The target is a type II toxin-antitoxin system RelE/ParE family toxin from Thomasclavelia ramosa.

Target sequence: MDLNYKIEYTDSAINDLNHIVSYLSDYGNPMIITNFKNEIKRSLDNIKFFPKSHTIVFNQHGYDYYKLIIKNYIFIYHIDENNCKIIIFRIFHELEDYQNKLGY

Starting nanobody, numbered sequentially like the target: QVQLQESGGGLVQAGGSLRLSCTTSGLNSRLYDMSWFRQAPGEEREFVGAINWNGSSTDYADSVKGRFTISRDNAKNTFYLQMNSLKTEDTAVYYCAASIVGMAYEPSEARYWGQGTQVTVSS

Co-folded model of the target and the binder:
């Protein structure tokens, strides 16, 4: 039985994805974007089953924020247990100082 | 600021054809996969079909395979549903929907929705 956690993205995470996809499209190979989206899908399907299996990187306003690494990118997410939602908060390139950008 | 708008619905005789359009604005077409859903009175929204961001992959509900074709024209920000060999059971409000990671097969997987367009198939 699959737990029915719904994946949601903050507006900031959507902006992060828009920038990443724009960057990837400059390579001219549409397969890069398709492969990236497929890898995201696979990884997010996994955390729907095991949402607390990744490293907690900070706590804010009563939520633990988890780090999920997908390819060269770091997905920061938290879990809204009451509404069965996994909230993708931000997405950073692995070389970015995400802790500094988040103020930690 | 993201908007999806369906058009092309109407009344059509069984066996006939109809083409629905979904015009999008405020979407990065390289990020979003697109789906069609439909809802008959008293029923839940059900999946009709989907197409990935560059049109290389499509999928259809069994009830419409061979009769419906999905396509997209990213230059026009438009996504289509060609419906052939229509049956009275195809009568529904048809919705276009956008999803970020993977084609949406359930309503909860879609991030943005259109307002819907009525398709009525008479016998």
């Amino acid at each position: 039985m699959d737990l029915n956690y719904k994946i949601e993205y903050t507006d900031s995470a959507i902006n992060d994805l828009n920038h990443i996809v724009s960057y990837l499209s400059d390579y001219g190979n549409p397969m890069i974007i398709t492969n990236f989206k497929n890898e995201i899908k696979r990884s997010l399907d996994n955390i729907k089953f095991f949402p607390k299996s990744h490293t907690i990187v900070f706590n804010q306003h009563g939520y633990d924020y988890y780090k999920l690494i997908i390819k060269n990118y770091i997905f920061i997410y938290h879990i809204d247990e009451n509404n069965c939602k996994i909230i993708i908060f931000r997405i950073f390139h692995e070389l970015e100082d995400y802790q500094n950008k988040l103020g930690y | 600021q993201v908007q999806l708008q369906e058009s092309g619905g109407g009344l059509v005789q069984a066996g006939g054809s109809l083409r629905l359009s979904c015009t999008t604005s405020g979407l990065n077409s390289r990020l979003y996969d697109m789906s069609w859903f439909r809802q008959a009175p008293g029923e839940e929204r059900e999946f009709v079909g989907a197409i990935n961001w560059n049109g290389s992959s499509t999928d259809y509900a069994d009830s419409v395979k061979g009769r419906f074709t999905i396509s997209r024209d990213n230059a026009k920000n438009t996504f289509y549903l060609q419906m052939n060999s229509l049956k009275t059971e195809d009568t529904a409000v048809y919705y276009c929907a956008a999803s970020i990671v993977g084609m949406a097969y359930e309503p909860s997987e879609a991030r943005y929705w259109g307002q819907g367009t009525q398709v009525t198939v008479s016998s």

All structures and binding effects described here are computational predictions, and none has been measured.

In a word, the predicted effect of p.Asp33Gly/p.Val101Gly is detrimental, and severely so. In the starting binder, Asp33 of CDR1 forms a salt bridge with target Lys37, while Val101 of CDR3 rests against target Ile40 and Lys41. Glycine offers neither charge nor a hydrophobic side chain, and the variant cannot be placed reliably on the target. Either loss could be responsible.

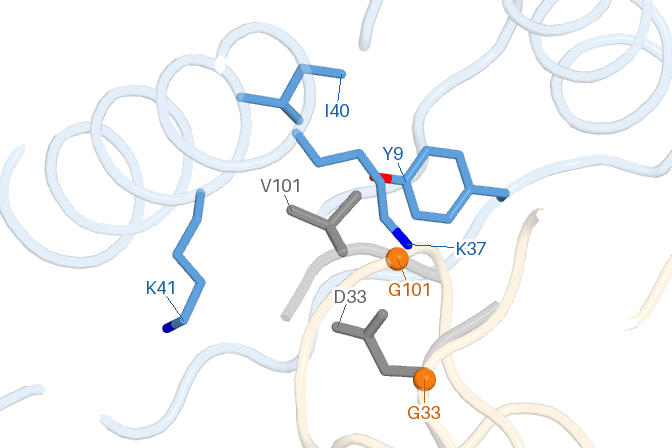
The p.Asp33Gly/p.Val101Gly variant laid onto the starting pose near target Tyr9, Lys37, Ile40 and Lys41, with old side chains gray, new ones orange and target residues blue. Dashes in these pictures mark polar contacts in a single prediction; the text counts only contacts that most of the models share.

As a result of p.Leu31Thr/p.Tyr32Phe, predicted affinity increases. Thr31 preserves leucine's contact with target Leu17 and its backbone hydrogen bond to target Lys37, and adds a hydrogen bond to target Asn18. Tyr32 only grazes target Ile14, whereas Phe32 settles against it, plausibly because a ring without a hydroxyl suits this nonpolar surface. Other gains include a salt bridge from binder Glu106 to target Lys6. The variant becomes the incumbent, the design on which further mutations are made.

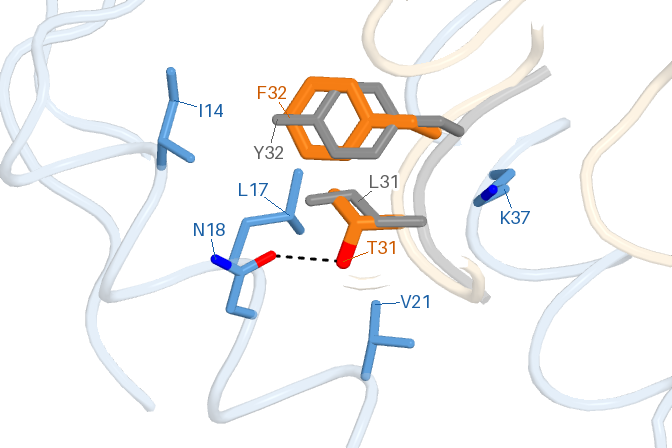
The p.Leu31Thr/p.Tyr32Phe mutations with target Ile14, Leu17, Asn18, Val21 and Lys37.

Modelled binding after p.Asn54Gln/p.Val101Ala is worse than that of the incumbent. In CDR2, the longer Gln54 gains a hydrogen bond to target Thr34. However, Ala101 reaches only Ile40 of the target, where valine also meets Lys37 and Lys41. Binder Phe32 loses its contact with target Ile14, among other losses. Reduced hydrophobic bulk at 101 is a plausible cause, though it is not isolated.

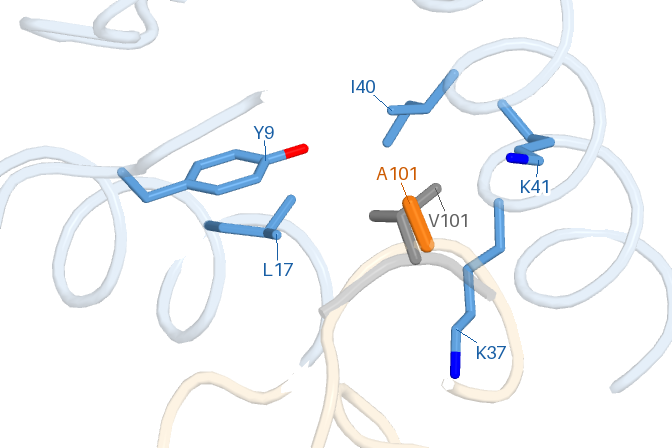
The p.Val101Ala mutation with target Tyr9, Leu17, Lys37, Ile40 and Lys41.

Introduced into the incumbent, p.Arg30Tyr/p.Ser108Tyr is predicted to be a neutral change. Like arginine, Tyr30 lies against target Val21, Ser25 and Ile33 and bonds through its backbone to target Lys37, suggesting that the positive charge is dispensable. Tyr108 takes over serine's contact with target Lys6, while the salt bridge from binder Glu106 disappears. The incumbent stays.

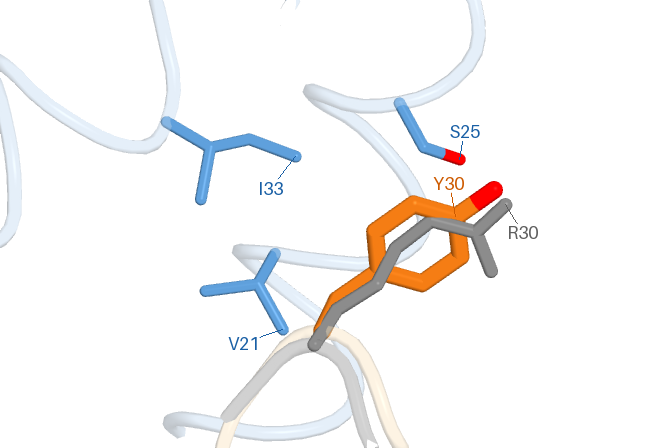
The p.Arg30Tyr mutation with target Val21, Ser25 and Ile33.

The pair p.Ile100Trp/p.Tyr112Leu greatly weakens predicted binding. In the incumbent's CDR3, Ile100 fits against target Tyr9 and Ile14, and Tyr112 only brushes target Asp11 and Ile14. The variant yields no dependable binding geometry and is dropped. Tryptophan may be too large for the space, although the change at 112 could contribute.

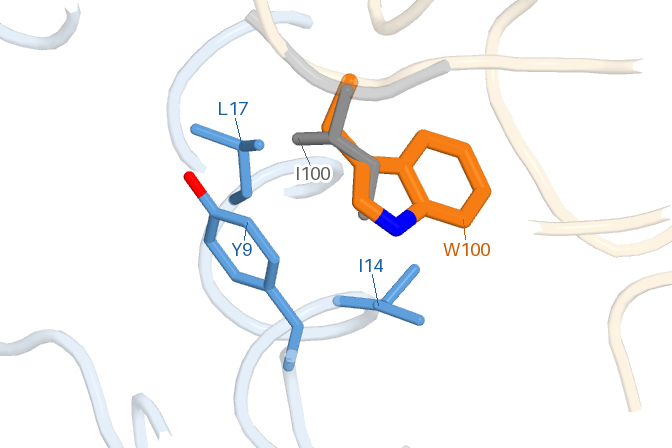
The p.Ile100Trp mutation with target Tyr9, Ile14 and Leu17.

The computed effect of p.Arg30Met/p.Tyr112His is best summed up as neutral. Met30 keeps the contacts with target Val21 and Ser25 and the backbone bond to target Lys37, but misses target Ile33. His112 makes no persistent contact, and binder Glu106 again loses its salt bridge. These interactions appear to matter little at this stage, and the incumbent is unchanged.

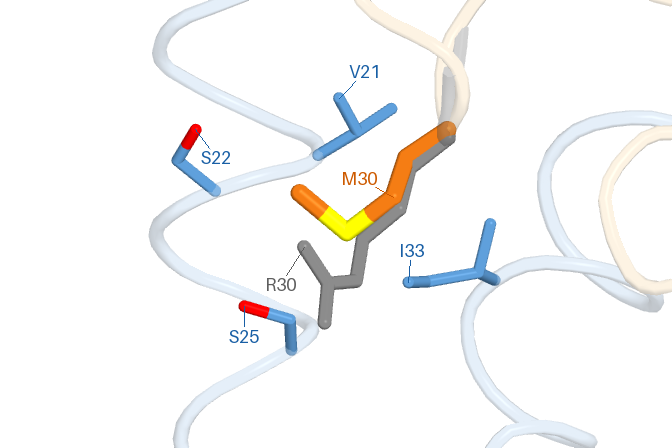
The p.Arg30Met mutation with target Val21, Ser22, Ser25 and Ile33.

With p.Asn54Phe/p.Glu106Lys, predicted affinity holds. Phe54 leans on target Pro30, which asparagine scarcely reaches, while the charge reversal at 106 removes the salt bridge to target Lys6. Gain and loss may cancel, or both may be minor. Neither mutation is retained.

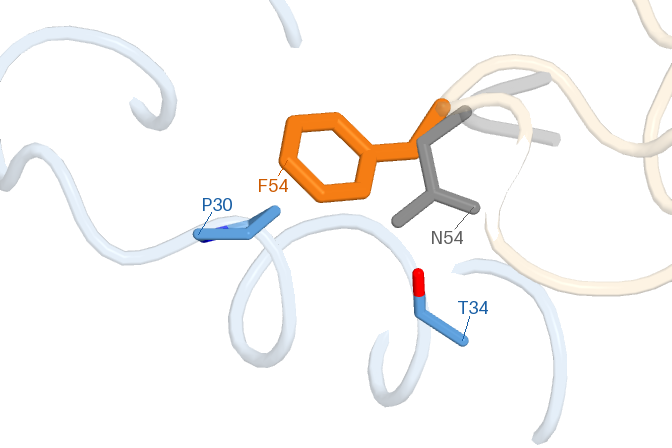
The p.Asn54Phe mutation with target Pro30 and Thr34.

After p.Arg30Ile/p.Pro107Asp, binding is expected to be better than that of the incumbent. Ile30 retains target Val21 and Ile33 and the backbone bond to target Lys37, while giving up target Ser25. Neither proline nor aspartate at 107 engages the target consistently. A branched hydrocarbon is a reasonable match for valine and isoleucine, but the contacts do not explain the gain. Both mutations are carried forward.

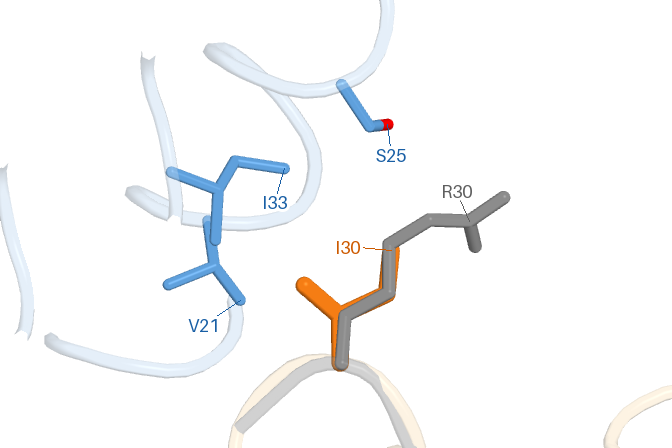
The p.Arg30Ile mutation with target Val21, Ser25 and Ile33.

In this new incumbent, p.Ser29Arg/p.Glu106Asp is a neutral change for modelled binding. Binder position 29 has no lasting target contact as either serine or arginine. Glu106 by now only skims target Lys6, so little is lost when the shorter aspartate fails to reach it. The variant is set aside.

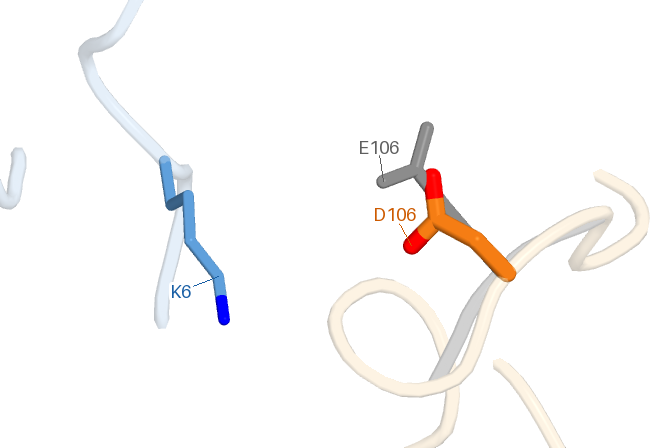
The p.Glu106Asp mutation with target Lys6.

The pair p.Gly102Asp/p.Tyr112Ser has no clear effect on predicted binding. Asp102 forms a salt bridge with target Lys41 where glycine made no stable contact, and Ser112 gives up tyrosine's faint contacts. Elsewhere, binder Gln1 bonds to target Asp11 and the contacts around target Asn18 rearrange, but binder Ile30 leaves target Ile33 and binder Asp33 loses its bridge to target Lys37. The exchange may simply balance out, and the incumbent stands.

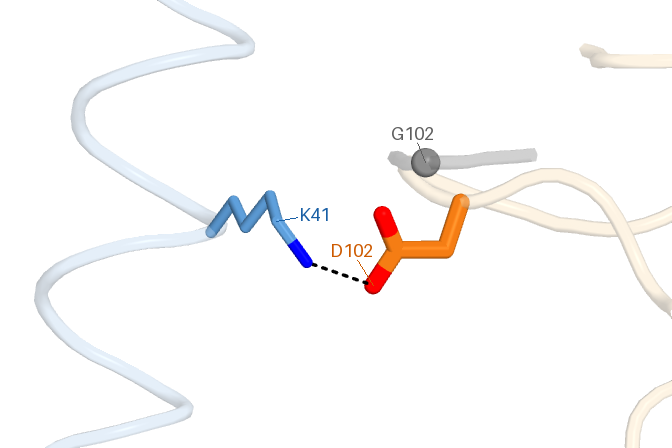
The p.Gly102Asp mutation with target Lys41.

For p.Trp53Pro/p.Ser108Pro, the prediction in brief is much worse. Trp53 of the incumbent's CDR2 covers target Pro30, Ile33 and Lys37 and hydrogen bonds to target Thr34, while Ser108 touches target Lys6. No credible complex emerges for the variant. Losing the broad indole surface is a likely cause, although either proline could also distort its loop.

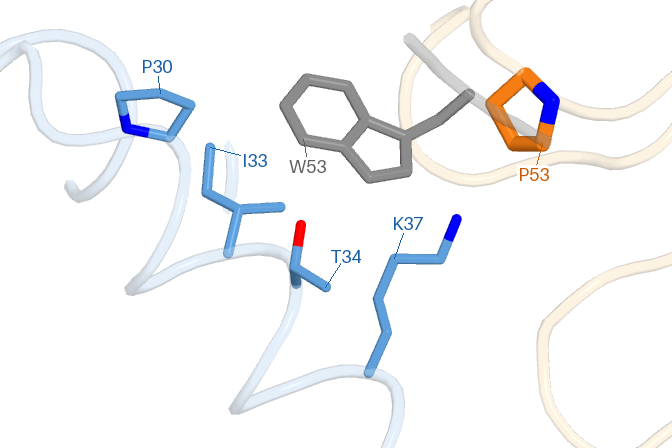
The p.Trp53Pro mutation with target Pro30, Ile33, Thr34 and Lys37.

As a result of p.Phe32Tyr/p.Glu106Asp, computed affinity falls sharply. The restored Tyr32 only grazes target Ile14, Asn18 and Lys37, in place of phenylalanine's firm contact with Ile14, and binder Ile30 loses target Ile33. Asp106 again misses target Lys6, but since it was tolerated earlier in this same incumbent, the evidence points to the hydroxyl at 32. Phenylalanine stays.

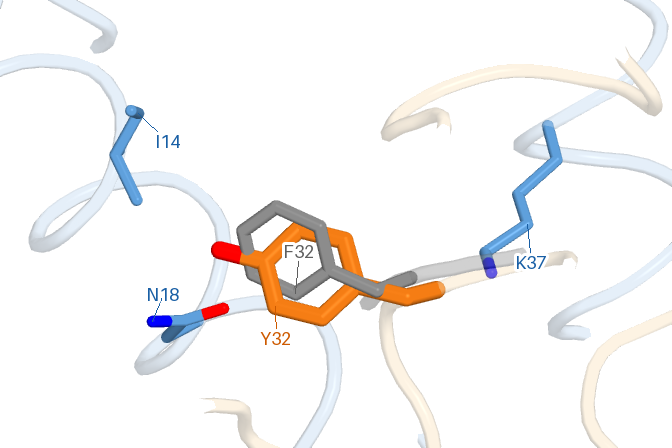
The p.Phe32Tyr mutation with target Ile14, Asn18 and Lys37.

Predicted binding after p.Asp33Ala/p.Asn54Gly is far worse than that of the incumbent. Ala33 cannot form the salt bridge to target Lys37, and Gly54 removes a side chain only loosely associated with target Pro30 and Thr34. The variant has no well-defined placement, as happened when Asp33 was replaced before. Yet the bridge lapsed harmlessly with p.Gly102Asp/p.Tyr112Ser, so the aspartate may have another role, or the accompanying glycines may be responsible.

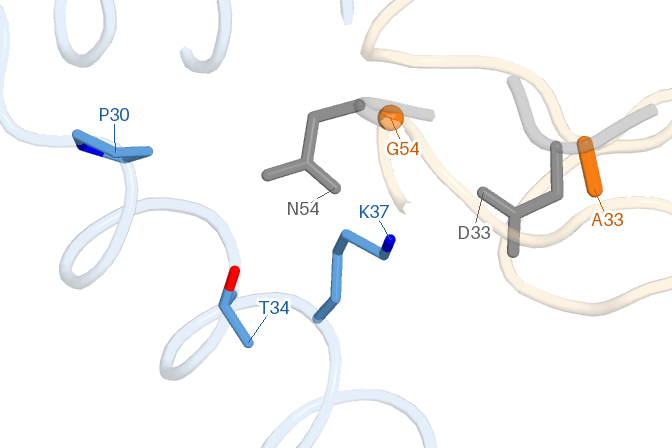
The p.Asp33Ala/p.Asn54Gly mutations with target Pro30, Thr34 and Lys37.

Introduced into the incumbent, p.Thr31Val/p.Phe32His is a major setback for modelled binding. Valine resembles threonine in shape but lacks its hydroxyl. Val31 keeps the backbone bond to target Lys37, but loses the bond to target Asn18 and shifts from target Leu17 to Val21. The more polar His32 abandons target Ile14, and binder Ile30 loses its backbone bond. Both mutations plausibly loosen CDR1, and neither is kept.

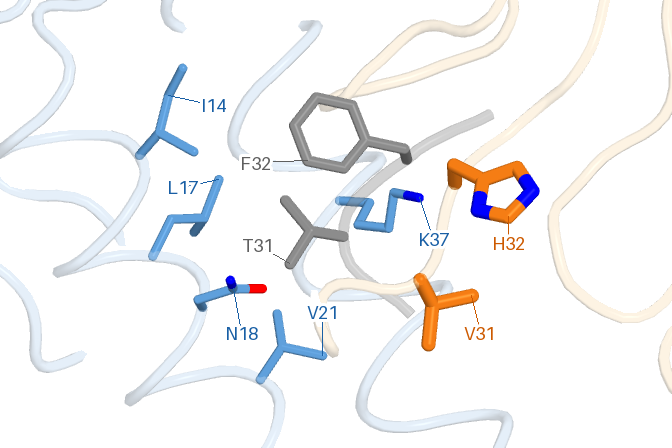
The p.Thr31Val/p.Phe32His mutations with target Ile14, Leu17, Asn18, Val21 and Lys37.

The pair p.Leu27Ile/p.Ile100Gly improves predicted binding. In CDR1, Ile27 meets target Asn18, which leucine did not steadily reach, while Gly100 retains only glancing contact with target Tyr9, Ile14 and Leu17. Binder Asn28 trades packing against target Asn18 for a backbone hydrogen bond, and binder Thr31 and Trp53 gain packing against target Asn18 and Thr34, respectively. The Asp33 salt bridge and the contact of Ile30 with target Ile33 both lapse. Less bulk at 100 may let the loops settle, consistent with the tryptophan result, but neither mutation is tested alone. This variant becomes the incumbent.

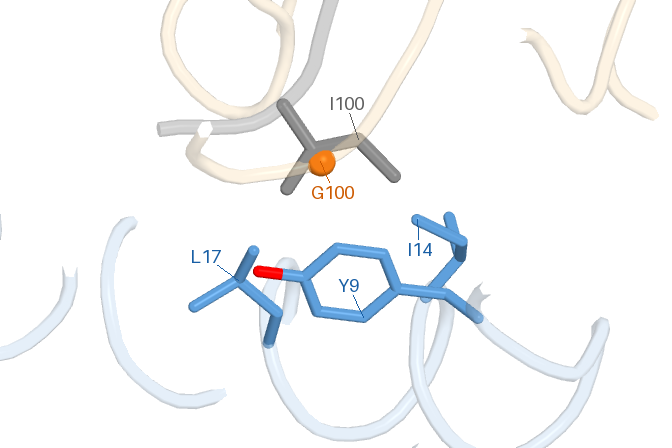
The p.Ile100Gly mutation with target Tyr9, Ile14 and Leu17.

In short, the predicted effect of p.Arg111Gly/p.Tyr112Gln is strongly unfavorable. Arg111 forms salt bridges with target Glu8 and Asp11 and lies along target Thr10, whereas glycine makes only fleeting contact nearby. Tyr112 now bonds to target Asp11 and rests on target Ile14, and glutamine preserves only the bond. Removing the positive charge from this acidic patch probably matters most, though the lost ring may contribute.

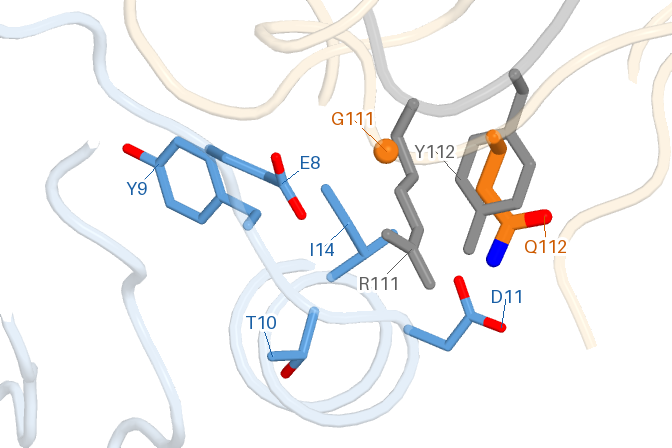
The p.Arg111Gly/p.Tyr112Gln mutations with target Glu8, Tyr9, Thr10, Asp11 and Ile14.

The best design therefore carries p.Leu27Ile/p.Arg30Ile/p.Leu31Thr/p.Tyr32Phe/p.Ile100Gly/p.Pro107Asp. It is predicted to bind far better than the starting nanobody, with a confidently modelled interface.

Final sequence: QVQLQESGGGLVQAGGSLRLSCTTSGINSITFDMSWFRQAPGEEREFVGAINWNGSSTDYADSVKGRFTISRDNAKNTFYLQMNSLKTEDTAVYYCAASGVGMAYEDSEARYWGQGTQVTVSS

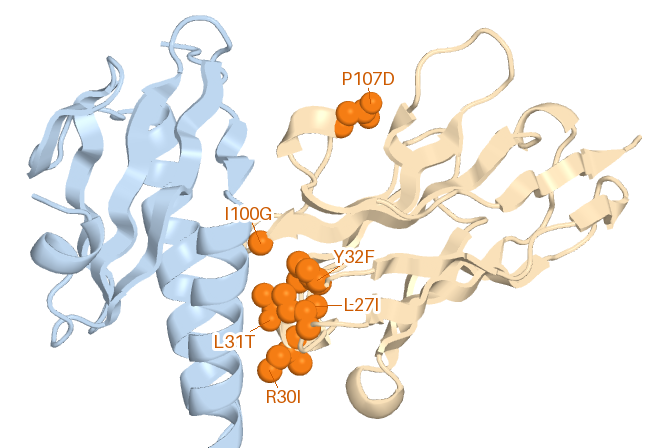
The whole final complex, with the target pale blue, the binder pale orange and side chains that differ from the start shown as orange spheres.

Against this target, the predictions favor hydrophobic contact with its helices, supported by well-placed polar groups. In CDR1, the best-supported preference is for a nonpolar ring, Phe32, against target Ile14. Beside it, the small hydroxyl-bearing Thr31 suits target Leu17 and Asn18, and Ile27 and Asn28 also engage Asn18. Binder position 30 accepts varied side chains against target Val21, with isoleucine in the best design, and its backbone joins that of Thr31 in bonding to target Lys37.

In CDR2, the predictions favor the large aromatic Trp53 across target Ile33, Thr34 and Lys37. In CDR3, they favor little bulk at 100, the branched Val101 against target Lys37, Ile40 and Lys41, and a positive Arg111 facing target Glu8 and Asp11, flanked by Tyr112. Added or lost salt bridges to target Lys6 and Lys41 appear to count for less.

The changes to avoid in the binder are polar rings at 32, loss of the hydroxyl at 31, tryptophan at 100, and removal of the large side chain at 53, the branch at 101 or the charge at 111. Asp33 is also prudent to keep, although its salt bridge is absent from the final model. Because every variant pairs two mutations, these preferences for individual positions remain inferences.